# Designing a minibinder for a Pseudomonas YHS domain protein

A phenylalanine ends the chain of the target, a YHS domain-containing protein from Pseudomonas. The starting 66-residue minibinder meets this ring, the helix leading up to it and a nearby helix-loop junction. All structures here, and all judgments of stronger, weaker or unchanged binding, come from computation rather than measurement.

Target: MSRTHTLLRTAQVLLVGAFLFCSQVQAATPAIGGYSPVSYFTKNKAELGSEKFQAEYKDQTYYLTSPEQVALFNGNPAHYVPHYGAFCAFSLTEGKKMAIDPTNFKVVGSMLLLFHKSAELDGRSKWNQSGDQQALLKKADAGFKLLEF

Starting binder: GVEDLSPEEKRELAEEMRELAALVIRSRAAGDNEAAVARFGEIMDEFGISVEELKDLLEVFMPEAQ

The predicted pose of the binder on its target:
């Protein structure tokens, strides 16, 4: 009689504990849609990374394509991360924050630039049409800092 | 940098910063920052100061919110 009630109560406690433990696990949302920040430089290519190969930098999770890319990233993360974060470099020249498409990119010297892409606006096409990349970079830097207010 | 500016240039910069701060406020309210971005860059060029220096100065001239 009392031993049967004890076993049922013990089983209920274990089930509740397991449920609470399972509900505490949450996957982090990767930066730049899970695209590798390294592949832009090493392959000139927008490439999806894997949750199996992760790195952390400034409270952001990045997916990479291999252990080798994780090592490259961790050796110099500031080099590989997008220069203007998750914002379109072209829209910053106009003082606007627009979301990027990770496949719409340009590597300029040592800088990774990402751009918005929609039916209404291709930020990379607009950037390339200017003909004065250094002037655009100066304006994008100004926009990036100004929008911190 | 700012340390290289003459006293006259610093007075001119302070007036430009006051006007820029007002422009930034109006621009955010209007949802259009294009003119503020352009003016920010012009001041950098006029006074030979970096984007970081200008941002730090702008923080001084922006009104404090309650």
């Amino acid at each position: 009689m009392s031993r049967t009630h004890t076993l049922l109560r013990t089983a209920q406690v274990l089930l509740v504990g397991a449920f609470l433990f399972c509900s505490q696990v949450q996957a982090a949302t990767p930066a730049i849609g899970g695209y590798s920040p390294v592949s832009y430089f090493t392959k000139n290519k927008a490439e999806l990374g894997s949750e199996k190969f992760q790195a952390e930098y400034k409270d952001q999770t990045y997916y990479l394509t291999s252990p080798e890319q994780v090592a490259l990233f961790n050796g110099n993360p500031a080099h590989y991360v997008p220069h203007y974060g998750a914002f379109c470099a072209f829209s910053l020249t106009e003082g606007k924050k627009m979301a990027i498409d990770p496949t719409n990119f340009k590597v300029v010297g040592s800088m990774l630039l990402l751009f918005h892409k929609s039916a209404e606006l291709d930020g990379r096409s607009k950037w390339n049409q200017s003909g004065d990349q250094q002037a655009l970079l100066k304006k994008a830097d100004a926009g990036f800092k100004l929008l911190e207010f | 940098g700012v340390e290289d500016l003459s006293p006259e240039e610093k007075r001119e910069l302070a007036e430009e910063m006051r006007e820029l701060a007002a422009l930034v406020i109006r621009s955010r309210a209007a949802g259009d920052n294009e003119a503020a971005v352009a003016r920010f860059g012009e001041i950098m060029d006029e006074f030979g100061i970096s984007v970081e220096e200008l941002k730090d100065l702008l923080e001084v001239f922006m009104p404090e919110a309650q």

Each variant is made from the best design so far, called the parent. All swaps are in the binder.

## F40W

F40, in binder helix 2, rests against the target's A142 and L146. What is the expected outcome of F40W?

Prediction: Binding is likely impaired relative to the parent. No reliable pose emerges, perhaps because tryptophan is too bulky to fit against the target helix.

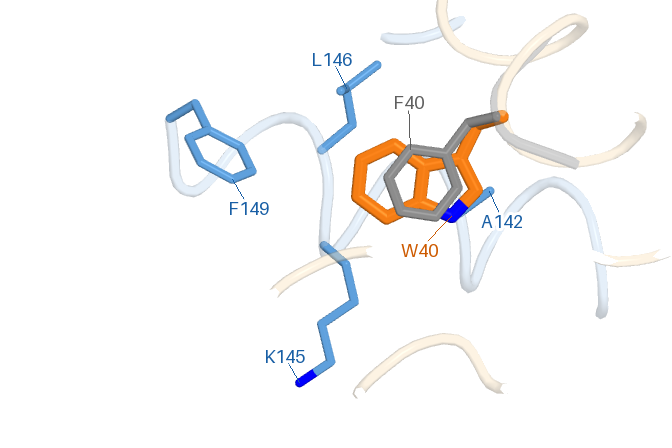
F40W overlaid on the parent's pose near A142, K145, L146 and F149, with the old side chain gray, the new one orange and target residues blue. These views use one predicted model apiece and draw its polar contacts as dashes; a bond that most other predictions lack is treated as absent in the text.

## E59R

E59, in binder helix 3, touches the target's terminal F149. Which way does E59R shift affinity?

Prediction: Downward; affinity likely drops. The model cannot place this variant with confidence, and the lost contact alone does not explain why reversing the charge hurts.

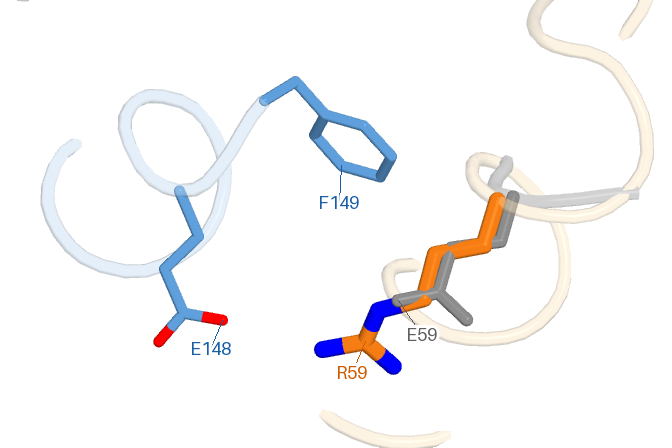
E59R overlaid on the parent's pose, beside E148 and F149.

## N33Y

N33, in binder helix 2, touches the target's G95 and hydrogen-bonds to its backbone. What's the verdict on N33Y?

Prediction: Strongly favourable, with much better binding expected. Y33 gives up the hydrogen bond but stays against G95 and also reaches L146 and L147. Covering these leucines with a ring probably outweighs the lost bond. This variant becomes the parent.

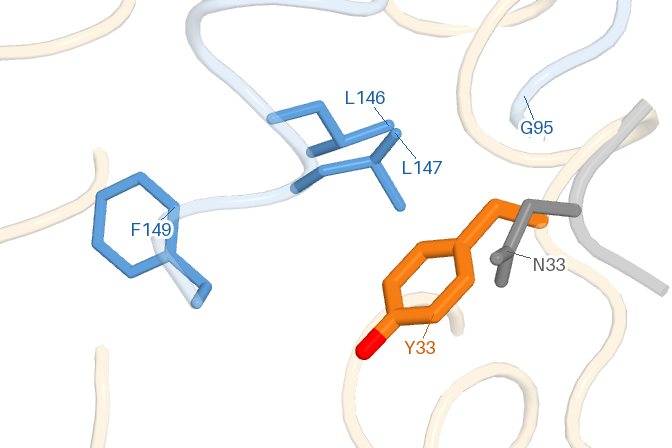
N33Y with G95, L146, L147 and F149.

## D45W

D45, in binder helix 2, forms a salt bridge with the target's K138. How is D45W expected to compare with the parent?

Prediction: Binding is likely much impaired. No dependable complex is found. Tryptophan cannot supply the negative charge that probably suits this lysine.

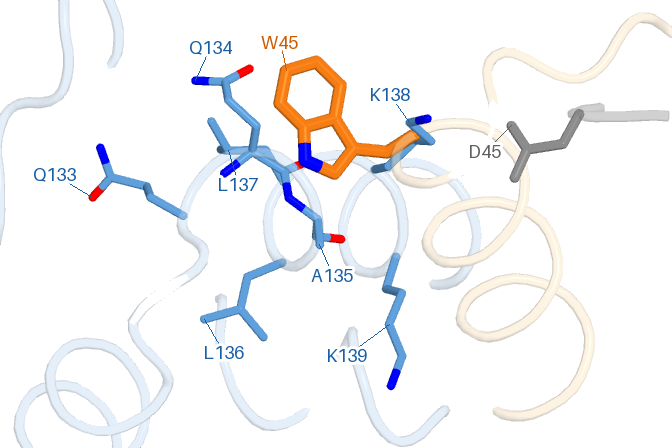
D45W overlaid on the parent's pose, by the target stretch from Q133 to K139.

## E34P/F40W

Binder E34 touches the target's like-charged E94, while F40 contacts A142 and L146. Where does E34P/F40W take affinity?

Prediction: Sharply downward, with the binding pose left uncertain. F40W was already unfavourable alone, and proline may disturb helix 2, but their shares cannot be separated here.

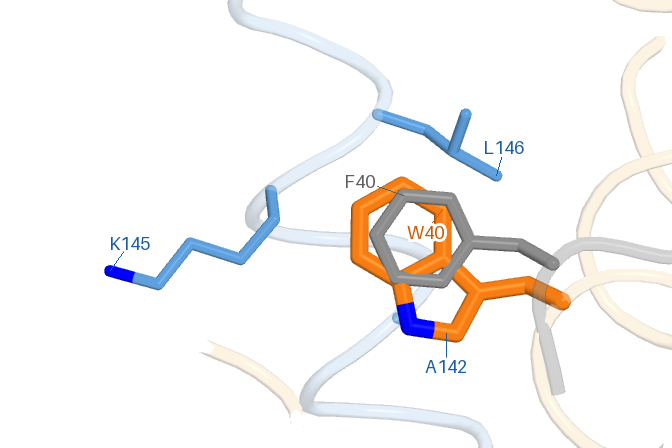
The F40W swap of this pair, with A142, K145 and L146.

## F40M/G41V

Binder F40 sits against A142 and L146, and its neighbour G41 has no steady target contact. What's the verdict on F40M/G41V?

Prediction: Very favourable; computed binding improves greatly. M40 keeps both partners, and V41 reaches the target's K138 and K139. Elsewhere, binder R28 loses its hydrogen bond to the F149 backbone, and V37 loses touch with L146.

Flexible methionine may fit more easily, while valine may fill a gap beside the nonpolar stems of the lysines. Neither swap is tested alone, so the credit belongs to the pair. Both join N33Y in the new parent.

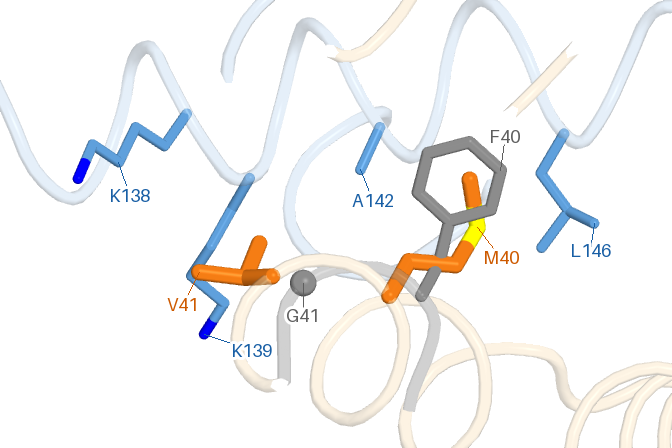
F40M/G41V with K138, K139, A142 and L146.

## R28M

R28, in binder helix 1, now only grazes the target's F149. What outcome is expected from R28M?

Prediction: Binding is likely far weaker than the parent's, and no convincing pose appears. So faint a contact does not explain the loss, though arginine's charge may matter near the target's chain end.

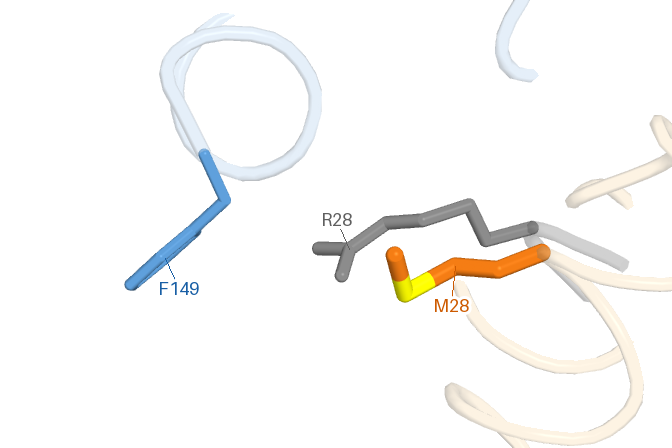
R28M overlaid on the parent's pose, near F149.

## D32E

D32 lies in the loop between binder helices 1 and 2, with no steady target contact. In which direction does D32E move affinity?

Prediction: Downward; affinity likely falls steeply. The binder has no trustworthy placement, which contacts cannot explain. Aspartate's shorter side chain may help shape the turn into helix 2.

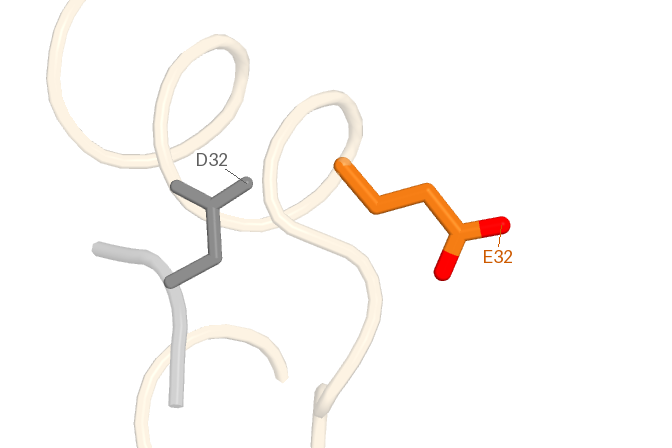
D32E overlaid on the parent's pose, with no target residue close enough to draw.

## D45T

Binder D45 still pairs with the target's K138. What's the call on D45T?

Prediction: Unfavourable, with weaker binding expected. T45 hydrogen-bonds to K138 in place of the salt bridge, and the bridge from binder E52 to the target's K145 also disappears. Together with D45W, this suggests that the negative charge matters.

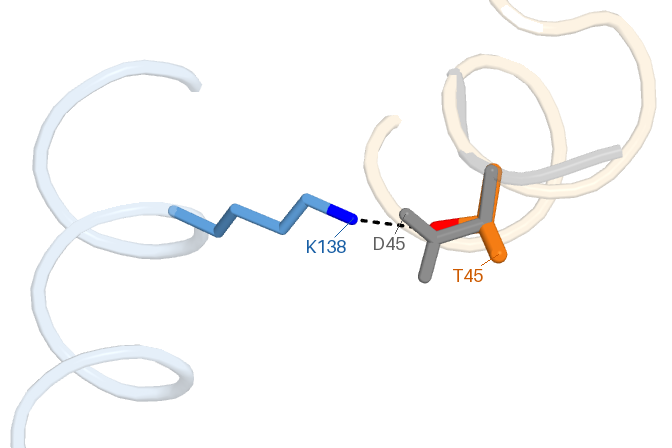
D45T beside K138.

## R28I

Binder R28 makes only marginal contact with F149. How should R28I fare against the parent?

Prediction: Binding is likely severely impaired, with no well-defined complex. Both nonpolar replacements do poorly, suggesting a role for arginine that its contacts do not reveal.

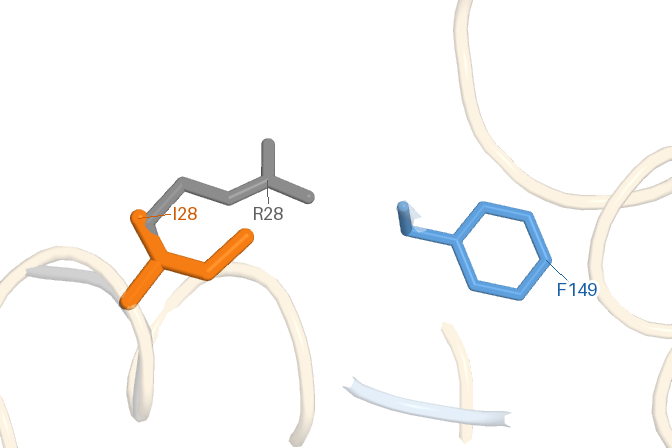
R28I overlaid on the parent's pose, near F149.

## E52D

E52, in binder helix 3, forms a salt bridge with the target's K145. Which way does E52D push affinity?

Prediction: Neither way; affinity is likely about unchanged. D52 keeps the bridge, probably because the flexible lysine can accommodate a shorter acid. The parent keeps E52.

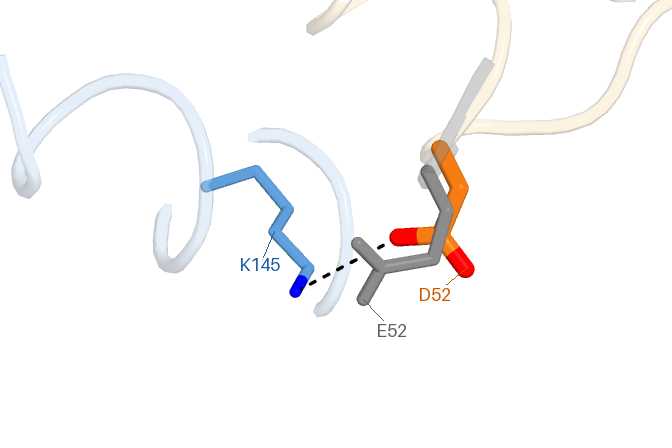
E52D beside K145.

## A29R/D32E

Neither A29, in binder helix 1, nor the loop residue D32 touches the target steadily. What's the verdict on A29R/D32E?

Prediction: Highly unfavourable, with much weaker modelled binding and an unresolved pose. D32E alone does similar harm, so the effect of A29R is unknown.

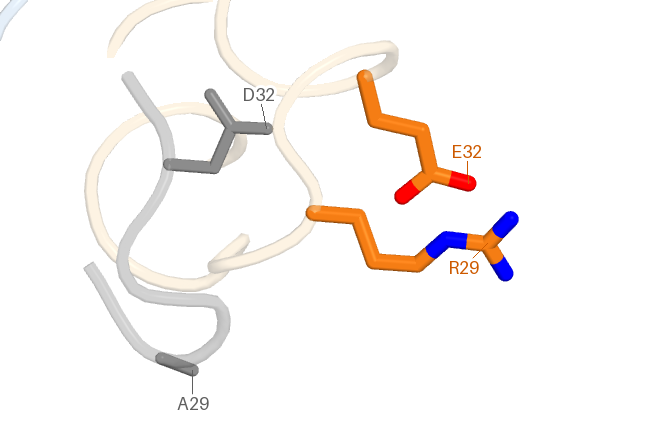
A29R/D32E overlaid on the parent's pose, with no target residue within drawing range.

## L58Y

L58, in binder helix 3, lies against the target's F149. What is the expected result of L58Y?

Prediction: Binding is likely comparable to the parent's. Y58 still meets F149, now joined by binder M40 and L54. However, Y33 loses L147, and the salt bridges from E52 to K145 and from K55 to E148 vanish. Gains and losses may cancel, and L58 stays.

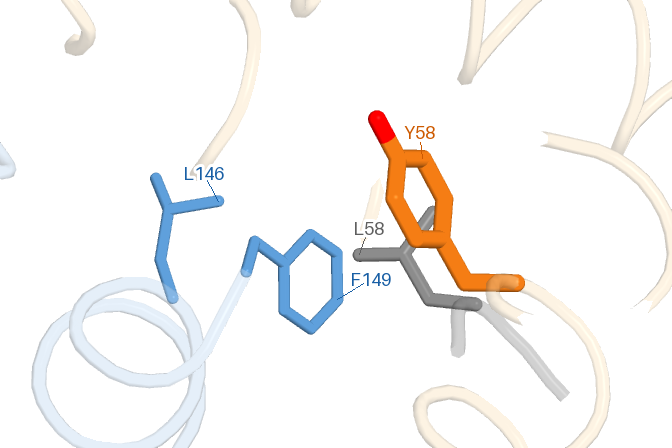
L58Y with L146 and F149.

## L58K

Binder L58 offers a nonpolar surface to F149. How does L58K shift affinity?

Prediction: Downward; affinity likely drops a long way. K58 still touches F149, while binder M40 gains K145 and F61 gains L146. But V24 and Y33 both lose L146, and the E52 bridge to K145 breaks. A charge probably suits this hydrophobic patch less well than leucine or tyrosine does.

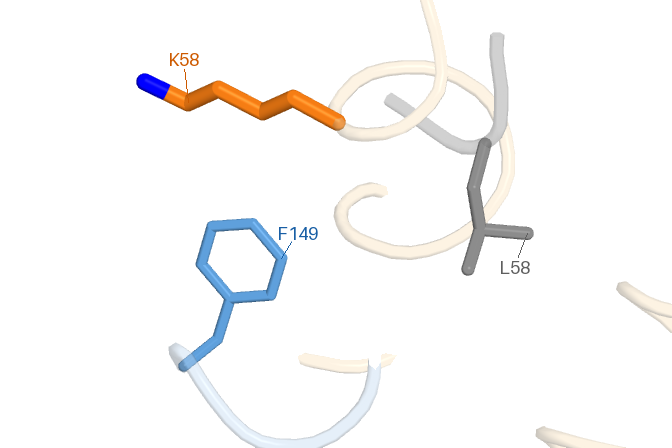
L58K beside F149, with the parent overlaid on the variant's pose.

## Y33H

Binder Y33 spans the target's G95, L146 and L147. What's the call on Y33H?

Prediction: Neutral, with computed binding about the same. H33 keeps these partners, although the bridges from E52 to K145 and from K55 to E148 are lost. A smaller ring appears to suffice, but the parent retains tyrosine.

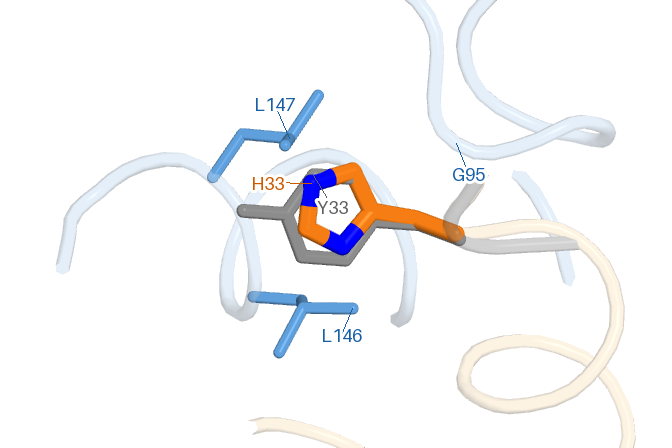
Y33H with G95, L146 and L147.

## D32E/E34P

Binder D32 has no steady partner on the target, while E34 touches the like-charged E94. What outcome is expected of D32E/E34P?

Prediction: Binding is likely far poorer than the parent's, and the model settles on no clear pose. D32E could account for this by itself, leaving the effect of E34P undetermined.

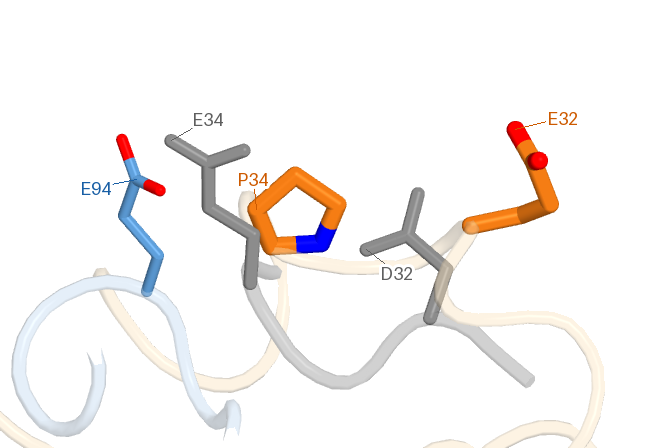
D32E/E34P overlaid on the parent's pose, near E94.

## D32E/V60I

Neither D32 nor V60, in binder helix 3, makes lasting contact with the target. Where does D32E/V60I send affinity?

Prediction: Downward; affinity likely falls sharply, and no credible pose is found. Every variant carrying D32E fares this way, so V60I cannot be judged separately.

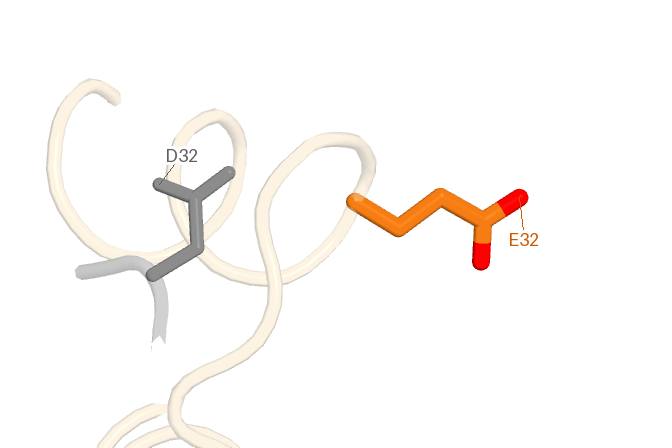
The D32E swap overlaid on the parent's pose, with no target residue near enough to show.

## What does this target want from a binder?

The best design overall is N33Y/F40M/G41V. It is predicted to bind far better than the starting binder, with a confidently modelled interface.

Final binder: GVEDLSPEEKRELAEEMRELAALVIRSRAAGDYEAAVARMVEIMDEFGISVEELKDLLEVFMPEAQ

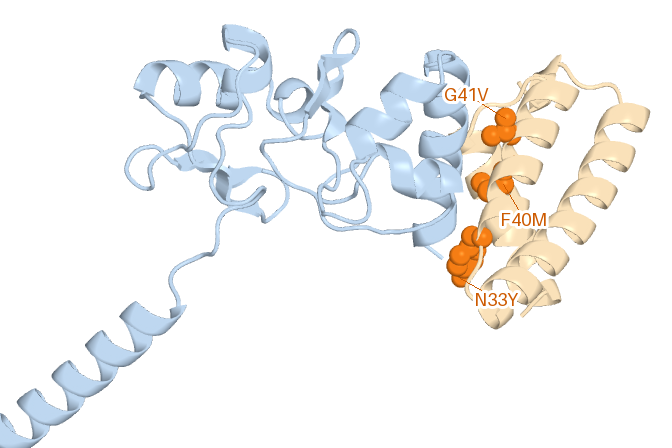
The final complex, with the target pale blue, the binder pale orange and side chains that differ from the start as orange spheres.

The predictions favor nonpolar cover along the target's last helix. At binder position 33 they prefer a ring, tyrosine or histidine, spanning G95, L146 and L147. They favor M40 and V41 as a pair, against A142, L146 and the stems of K138 and K139. Position 58 accepts leucine or tyrosine against F149, which K55 and E59 also touch. Binder V24, V37 and V51 add further nonpolar contact, though none is varied.

Around this patch, the predictions favor an acid at binder position 45 for K138 and accept either acid at 52 for K145. The salt bridges from E52 and K55 seem less essential, since some variants lose both at no clear cost.

The predictions argue against tryptophan at binder position 40, a neutral residue at 45, lysine at 58 and arginine at 59. They also favor keeping R28 and D32, where swaps are costly despite little or no contact with the target.